Shaping a minibinder against ribosomal protein bS6

The target was bS6, a protein of the small subunit of the bacterial ribosome. The site lay mostly across its beta strands, where hydrophobic side chains sit among charged and polar ones, and extended to a neighboring loop and helix.

Target sequence: MTHYELLFVIKPTHTQEEIDAHIANVKASIEKDGGVIAATQNMGMRKLAYEVEKHNRGYYTAYYFTAKPATIIEVERLIRINESILKFMTVKYAKKKEIIAWETAVKRLNNPHSAKEEAVAPKVEVAPEATADSEA

Starting minibinder, 73 residues: GKERYFRALLRFLEIKRDDMSPEEYEATKEQILAIMKHMSVEQFKRAVRNGNASVRPVMMFLFDYGDLFEKLQ

The predicted pose of the binder on its target:
Amino acid sequence: MTHYELLFVIKPTHTQEEIDAHIANVKASIEKDGGVIAATQNMGMRKLAYEVEKHNRGYYTAYYFTAKPATIIEVERLIRINESILKFMTVKYAKKKEIIAWETAVKRLNNPHSAKEEAVAPKVEVAPEATADSEA
Amino acid sequence: GKERYFRALLRFLEIKRDDMSPEEYEATKEQILAIMKHMSVEQFKRAVRNGNASVRPVMMFLFDYGDLFEKLQ
């Protein structure tokens, strides 16, 4: 089992119900072959940096999960043929320090206190999340 | 070489600075500077292609802006 983060962006022309269904379909594709969802990050409707297929907005969602490498290959294949997904990105956490950072992010997303304070922390290679509790 | 590529990436980051939070900007800038010191462009592009978490801040930046940046290369 390998630690992954999958970020994907859904077309803004869908109703919220349709967006939720597409999010659930991605989850189901991960779980189909034994993947385990550890956390979900709903970032909502956000402005795109540039137009993609004539859209200037998209609905951003990320899953943190563990899965076999073969599972992520199939999930990525399914996403590529899904016309409702504008783009996606997969992050693989392989080294021990990276896995600790992955676990820390999952813990924060599943903690109601951390979810209220959540800001995107994309700079972290690992260690800075441990220093956040001492900063202020 | 690598100075040309990463310097172009840093310049592009400055152009997009107002679209980012200060924290996102500083984390991305710090990582690009660190990558410049320790990686070739080939190593960096491979890490991004392979989705290595070690370059996640720059991957996030490229996820939002990468198509535009690549067209300017």
């Amino acid at each position: 089992m390998t630690h992954y983060e999958l970020l994907f962006v859904i077309k803004p022309t869908h109703t919220q119900e349709e967006i939720d269904a597409h999010i659930a379909n991605v989850k189901a594709s991960i779980e189909k072959d034994g993947g385990v969802i550890a956390a979900t990050q709903n970032m909502g409707m956000r402005k795109l940096a540039y137009e993609v297929e004539k859209h200037n907005r998209g609905y951003y969602t990320a899953y943190y999960f563990t899965a076999k490498p073969a599972t992520i290959i199939e999930v990525e294949r399914l996403i590529r043929i899904n016309e409702s997904i504008l783009k996606f990105m997969t992050v693989k956490y392989a080294k021990k320090k990276e896995i600790i950072a992955w676990e820390t992010a999952v813990k924060r997303l599943n903690n109601p206190h951390s979810a209220k304070e959540e800001a995107v922390a994309p700079k972290v290679e690992v260690a800075p999340e441990a220093t956040a509790d001492s900063e202020a | 070489g690598k100075e040309r590529y990463f310097r172009a990436l840093l310049r592009f980051l400055e152009i997009k600075r107002d679209d980012m939070s200060p924290e996102e900007y500083e984390a991305t800038k710090e990582q690009i500077l660190a990558i410049m010191k320790h990686m070739s462009v080939e190593q960096f592009k491979r890490a991004v292609r392979n989705g290595n978490a070690s370059v996640r801040p720059v991957m996030m930046f490229l996820f939002d802006y990468g198509d535009l940046f690549e067209k300017l290369q």

All structures and outcomes here were computed rather than measured, with effects on binding judged from models of the complex.

In the starting model, a binder loop containing G51, A53 and S54 made backbone hydrogen bonds to target K92 and E98. The binder's fourth helix supplied the rest of the interface through R56, M59, M60, F63, D64 and Y65. Each round began from the best design so far and was compared with it.

Round 1 tried R56H, which was predicted to impair binding. The arginine, in the fourth helix, had formed a salt bridge with target E5 and rested against V91. Histidine still touched both, but offered E5 a hydrogen bond in place of the salt bridge. Its short, rigid side chain may have fitted less well, and R56 stayed.

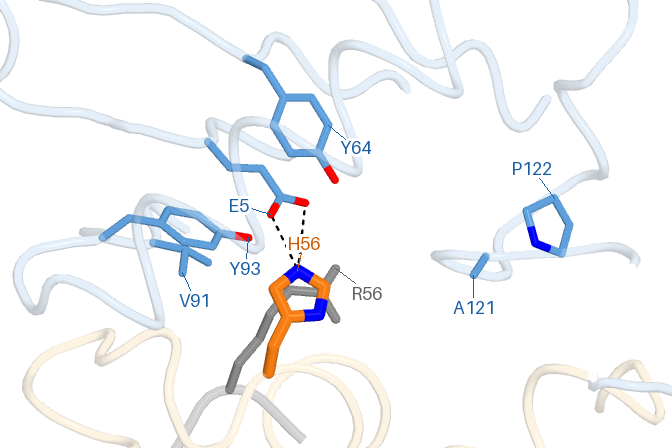
R56H near target E5, Y64, V91 and Y93, with the old side chain in gray, the new one in orange and target residues in blue. Each close-up shows one of several predicted models, with close polar atoms joined by dashes; some don't hold up in repeat predictions, and the text doesn't count them.

In round 2, M60Y was predicted to improve binding. Tyrosine preserved the methionine's contacts with target L7 and M89 and also reached E5, lying against it and forming a hydrogen bond. The binder shifted, and its R56 gained a hydrogen bond to target Y64. A ring with a polar tip plausibly suits this border between hydrophobic and charged surface. M60Y was carried forward.

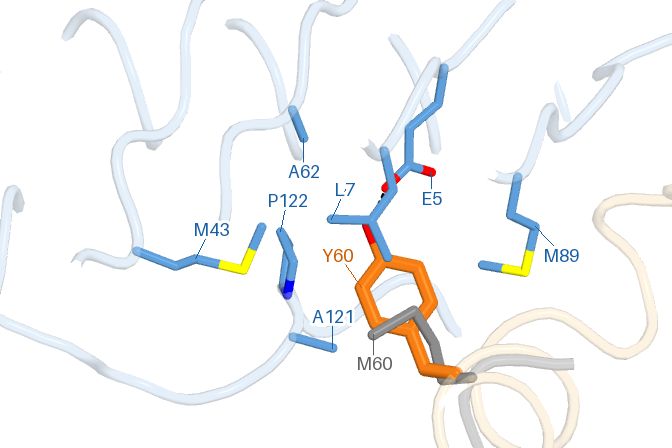
M60Y with target E5, L7, M43, A62 and M89.

Round 3 brought H38N, with essentially no predicted change. The histidine, in the binder's second helix, had only grazed target A130, and asparagine found no lasting partner, so there was probably little to lose. The substitution was not kept.

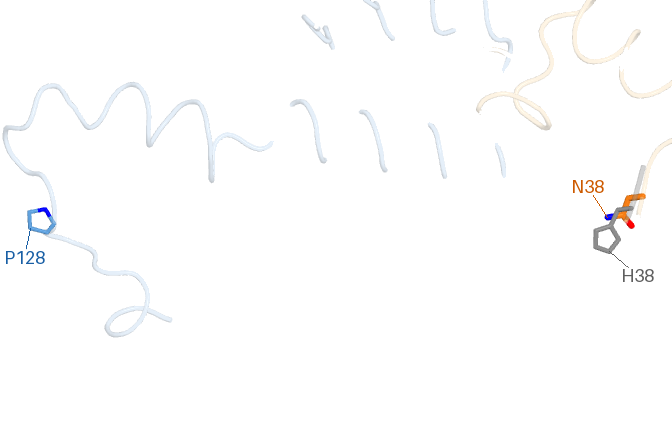
H38N with target P128.

R56F, in round 4, was expected to reduce affinity sharply. Arginine had been linking to target E5 by a salt bridge and to Y64 and Y93 by hydrogen bonds. With phenylalanine, the binder could not be placed reliably, leaving no new contacts to interpret. A bulky ring may be hard to accommodate here, and R56 again stayed.

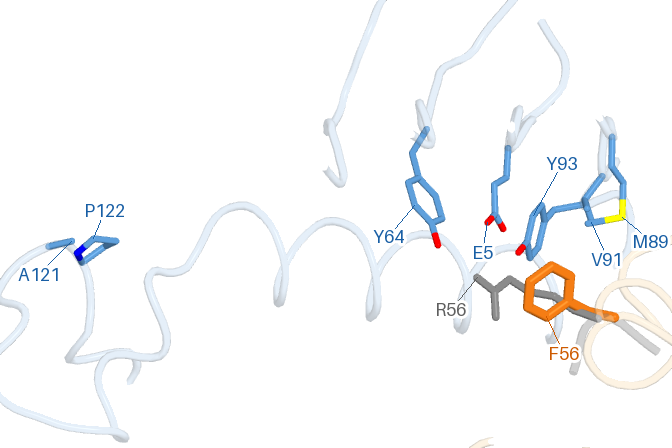
R56F with target E5, Y64, M89, V91 and Y93.

Round 5 combined E42K/V55I for a predicted gain. Position 42 lies in the binder's third helix and position 55 in the loop before the fourth. Neither made a consistent contact with the target before or after, so the contacts do not explain the result, and neither substitution can be credited alone. Both joined the best design so far.

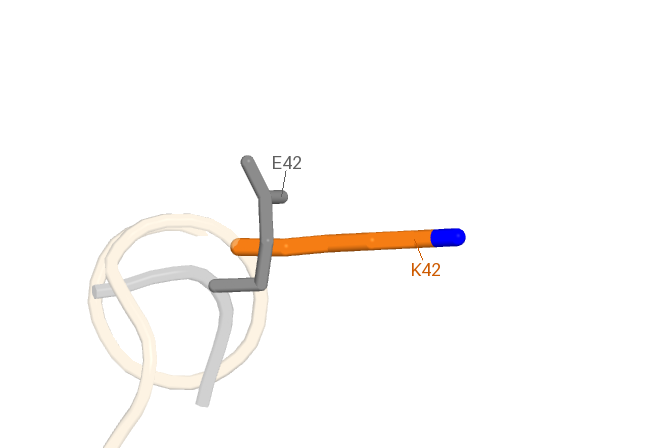
E42K, with no target residue near enough to be drawn.

In round 6, G51K/S54D was predicted to destabilize the complex greatly. The loop kept its backbone hydrogen bonds to target K92 and E98. K51 added a salt bridge to target E76 and a contact with T90, while D54 paired with target K95 but also sat near the negative charge of E98. That repulsion, or the loss of glycine's backbone freedom, may have outweighed the new salt bridges. The two effects could not be separated, and both substitutions were dropped.

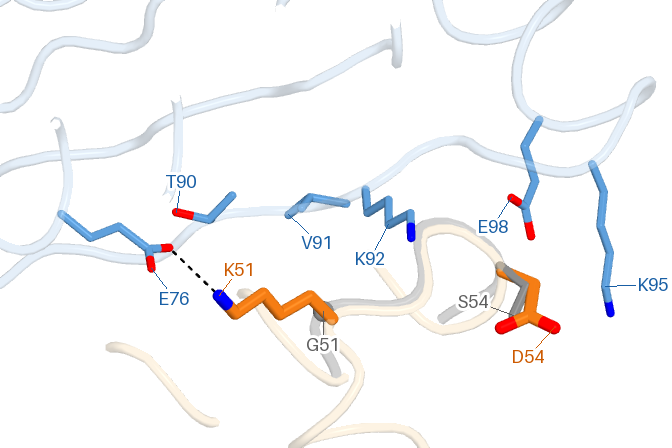
G51K/S54D with target E76, T90, K92, K95 and E98.

Round 7 tested R56M, which ranked about the same. Methionine gave up the polar links to target E5, Y64 and Y93 and leaned on V91 as the binder moved. Set beside histidine and phenylalanine, this suggests that a long, flexible side chain matters more here than charge itself. With no predicted advantage to switching, arginine remained.

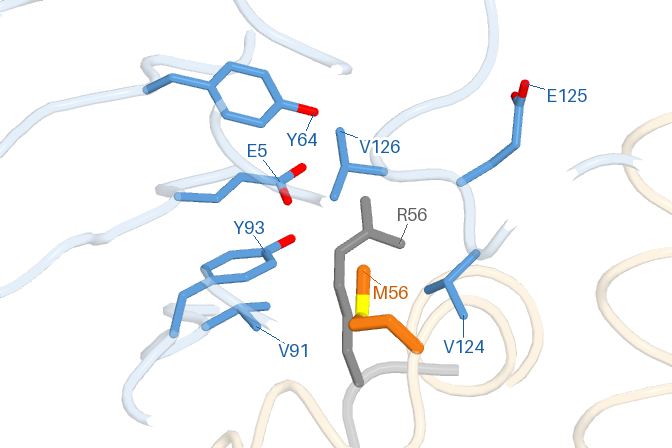
R56M with target E5, Y64, V91 and Y93.

E24Y, in round 8, left predicted binding about where it was. The glutamate, in the second helix, had formed a salt bridge with target R46, whereas tyrosine only brushed target V120 in a shifted arrangement. That salt bridge apparently contributed little. E24 was retained.

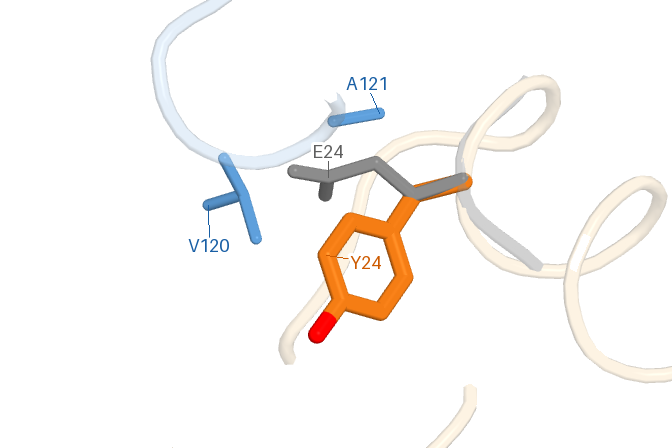
E24Y near target V120 and A121, with the old binder superimposed on the new pose.

Round 9 paired H38N/Y60M and ranked worse. Position 38 had no stable contact with either side chain. Methionine at binder position 60 still met target L7 and M89 but lost hold of E5, and the hydrogen bond from R56 to target Y64 disappeared. Since H38N alone had been neutral, undoing round 2 was the likely cause. Neither substitution was kept.

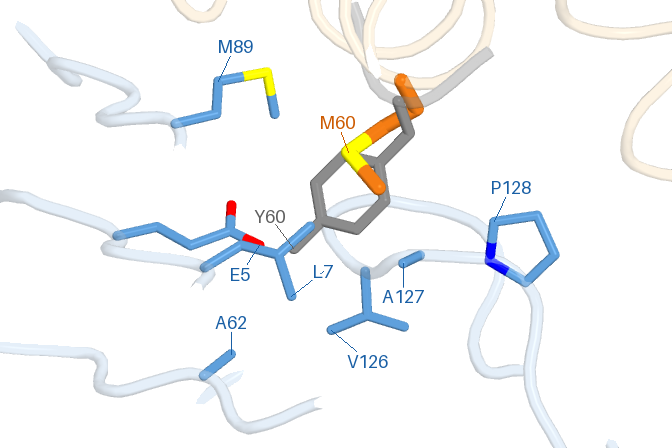
Y60M with target E5, L7, A62 and M89.

In round 10, F63Q produced a large predicted loss. The phenylalanine, in the fourth helix, had nestled among target L7, V9, Y60, K87, F88 and M89. Glutamine retained the backbone hydrogen bond to K87 but touched only K87 and M89, probably leaving a hydrophobic patch poorly covered. A new salt bridge from binder D64 to target K87 did not make up the difference, and F63 stayed.

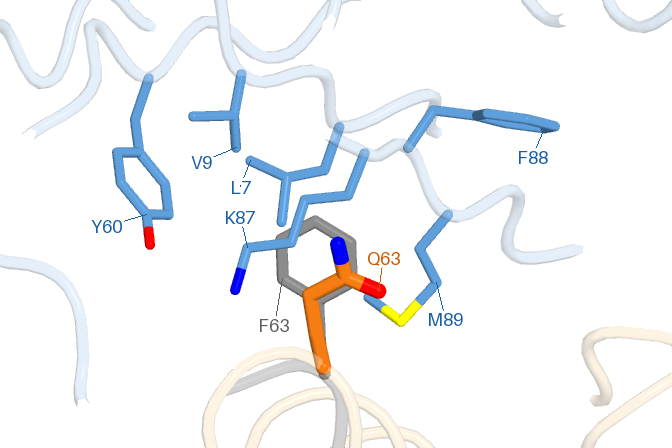
F63Q with target L7, V9, Y60, K87, F88 and M89.

Round 11 introduced A53I, which was predicted to impair binding severely. Alanine had fitted against target Y93 and E98 while its backbone bonded to that of K92. Isoleucine kept those side-chain neighbors and added V91, but the binder moved and the backbone bond was lost. The larger, branched side chain probably held the loop away from the target strand. It was discarded.

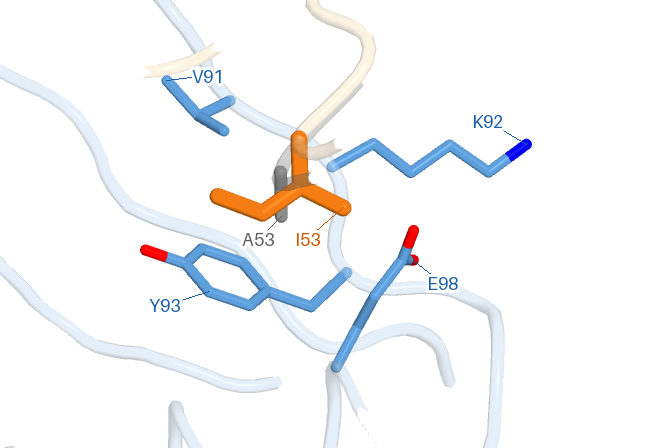
A53I with target V91, K92, Y93 and E98.

M59R, in round 12, was expected to reduce affinity. Like methionine, arginine lay against target M89, and it added a hydrogen bond to the backbone of T90. The contacts alone do not explain the loss, though placing a charge beside hydrophobic surface may have cost more than the bond returned. M59 remained.

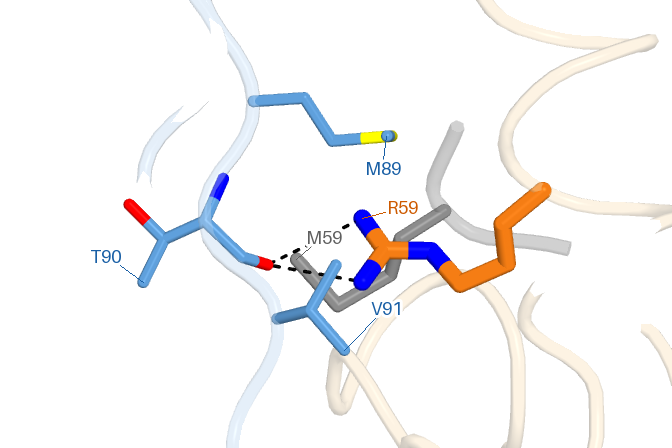
M59R with target M89, T90 and V91.

Round 13 tried Y60M/D64F, with little net change in predicted binding. Binder position 60 again lost target E5, and R56 its bond to Y64. At position 64, a hydrogen bond to the target's own Y60 gave way to a ring touching target L7, M43, R46 and Y60. Binder D67 also left target Y50 for a salt bridge with K87. The added packing may have offset the cost of Y60M, but D64F was never tried alone, and the pair was not adopted.

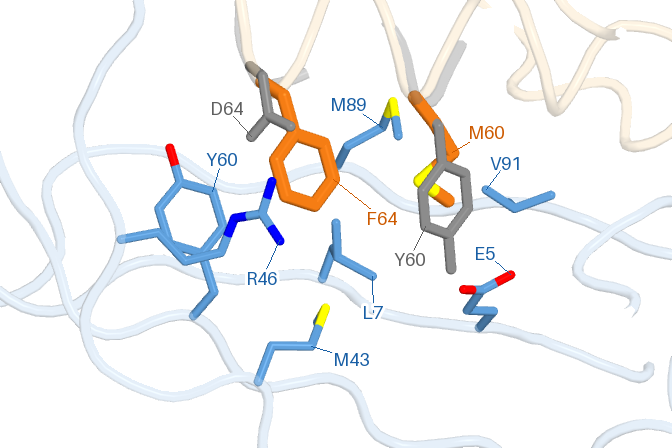
Y60M/D64F near target E5, L7, M43, R46, Y60 and M89, with the old binder superimposed on the new pose.

In round 14, F63V was predicted to destabilize the complex. Valine held on to target L7 and M89 and the backbone bond to K87, but no longer reached V9, Y60 or F88. The binder shifted, and its D64 gained a backbone hydrogen bond to K87. The penalty was milder than with glutamine, consistent with a side chain that was suitably hydrophobic but too small. Phenylalanine was retained.

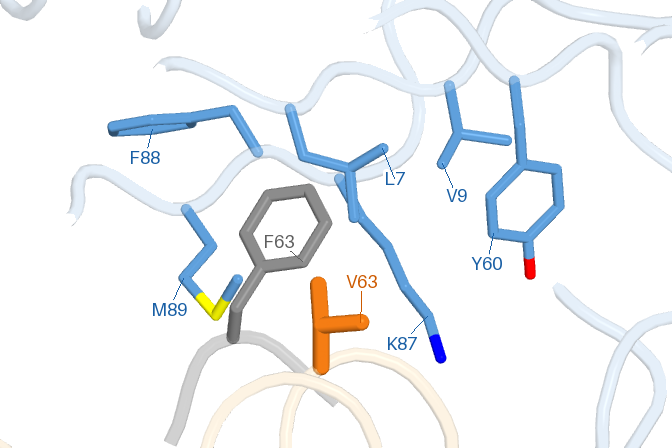
F63V with target L7, V9, Y60, K87, F88 and M89.

Round 15 tested D67P, which was expected to enhance affinity. Aspartate had touched target Y50 and hydrogen bonded to it. Proline kept the contact without the bond, and the binder resettled with its L68 against target A49 and Y50. Proline often disrupts helices, but this far along the fourth helix it may have favored a shape that brought nonpolar surface to the target loop. D67P was carried forward.

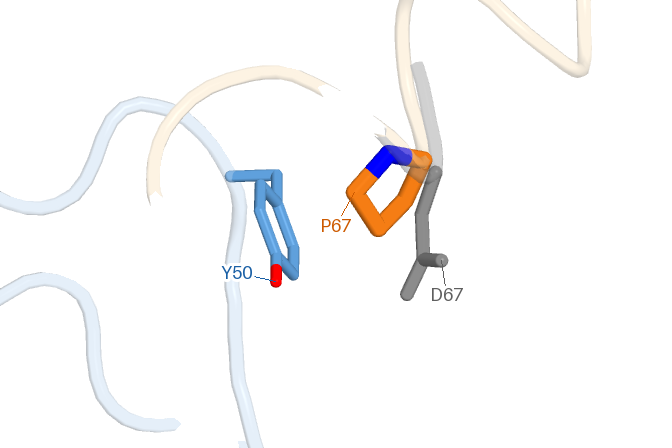
D67P with target Y50.

F63Y, in round 16, ranked far worse. Tyrosine kept most of the phenylalanine's neighbors and added a hydrogen bond to the backbone of target K87, but lost contact with target Y60. The binder moved, and its R56 no longer lay snugly against target E5. Making room for the hydroxyl probably disturbed a close hydrophobic fit, and the substitution was dropped.

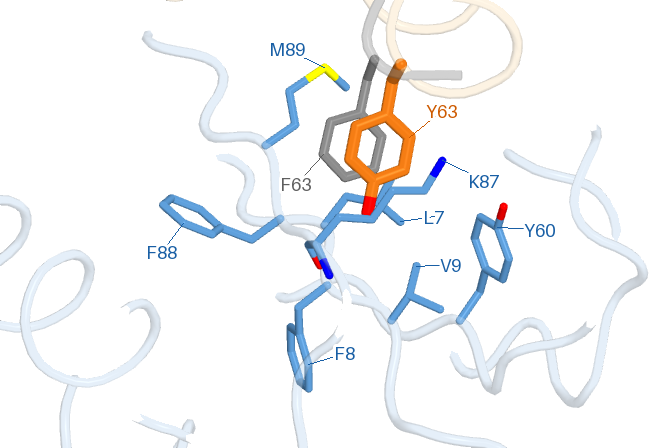
F63Y with target L7, F8, V9, Y60, K87, F88 and M89.

The best design overall came from round 15. It carried E42K/V55I/M60Y/D67P, ranked far better than the start, and had a confidently predicted interface.

Final sequence: GKERYFRALLRFLEIKRDDMSPEEYEATKEQILAIMKHMSVKQFKRAVRNGNASIRPVMYFLFDYGPLFEKLQ

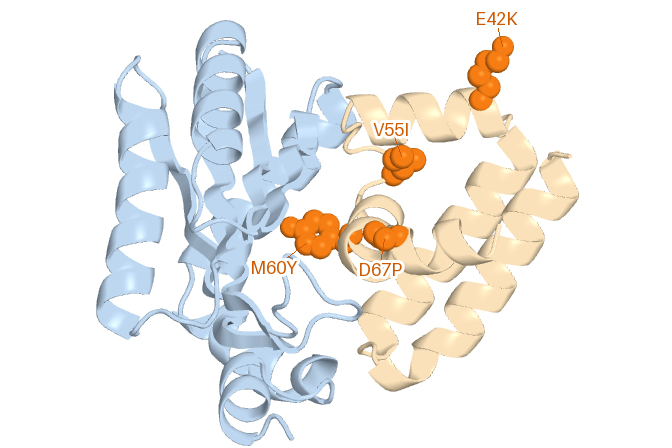
The final complex, with the target in pale blue, the binder in pale orange and side chains that differ from the start as orange spheres.

Against bS6, the predictions favor a helix that covers the hydrophobic strand surface around target L7, V9 and M89. Phenylalanine was preferred at binder position 63, where polar, smaller and hydroxyl-bearing replacements all ranked lower. Beside it, the models favor methionine over arginine at 59, and a tyrosine at 60 that spans from the hydrophobic patch to target E5. Position 56 appears to need a long, flexible side chain, either arginine or methionine, and fared poorly with rings.

At one end of that helix, the predictions favor a loop of small residues, G51, A53 and S54, whose backbone can bond to target K92 and E98. Bulk at 53 is best avoided, as is the combination G51K/S54D. At the other end, they favor P67 and L68 against the target loop at A49 and Y50. K42 and I55 were favored as a pair, for reasons the contacts do not reveal. Extra hydrogen bonds and salt bridges were no guarantee of a predicted gain, particularly when they came with a disturbed hydrophobic fit or a nearby like charge.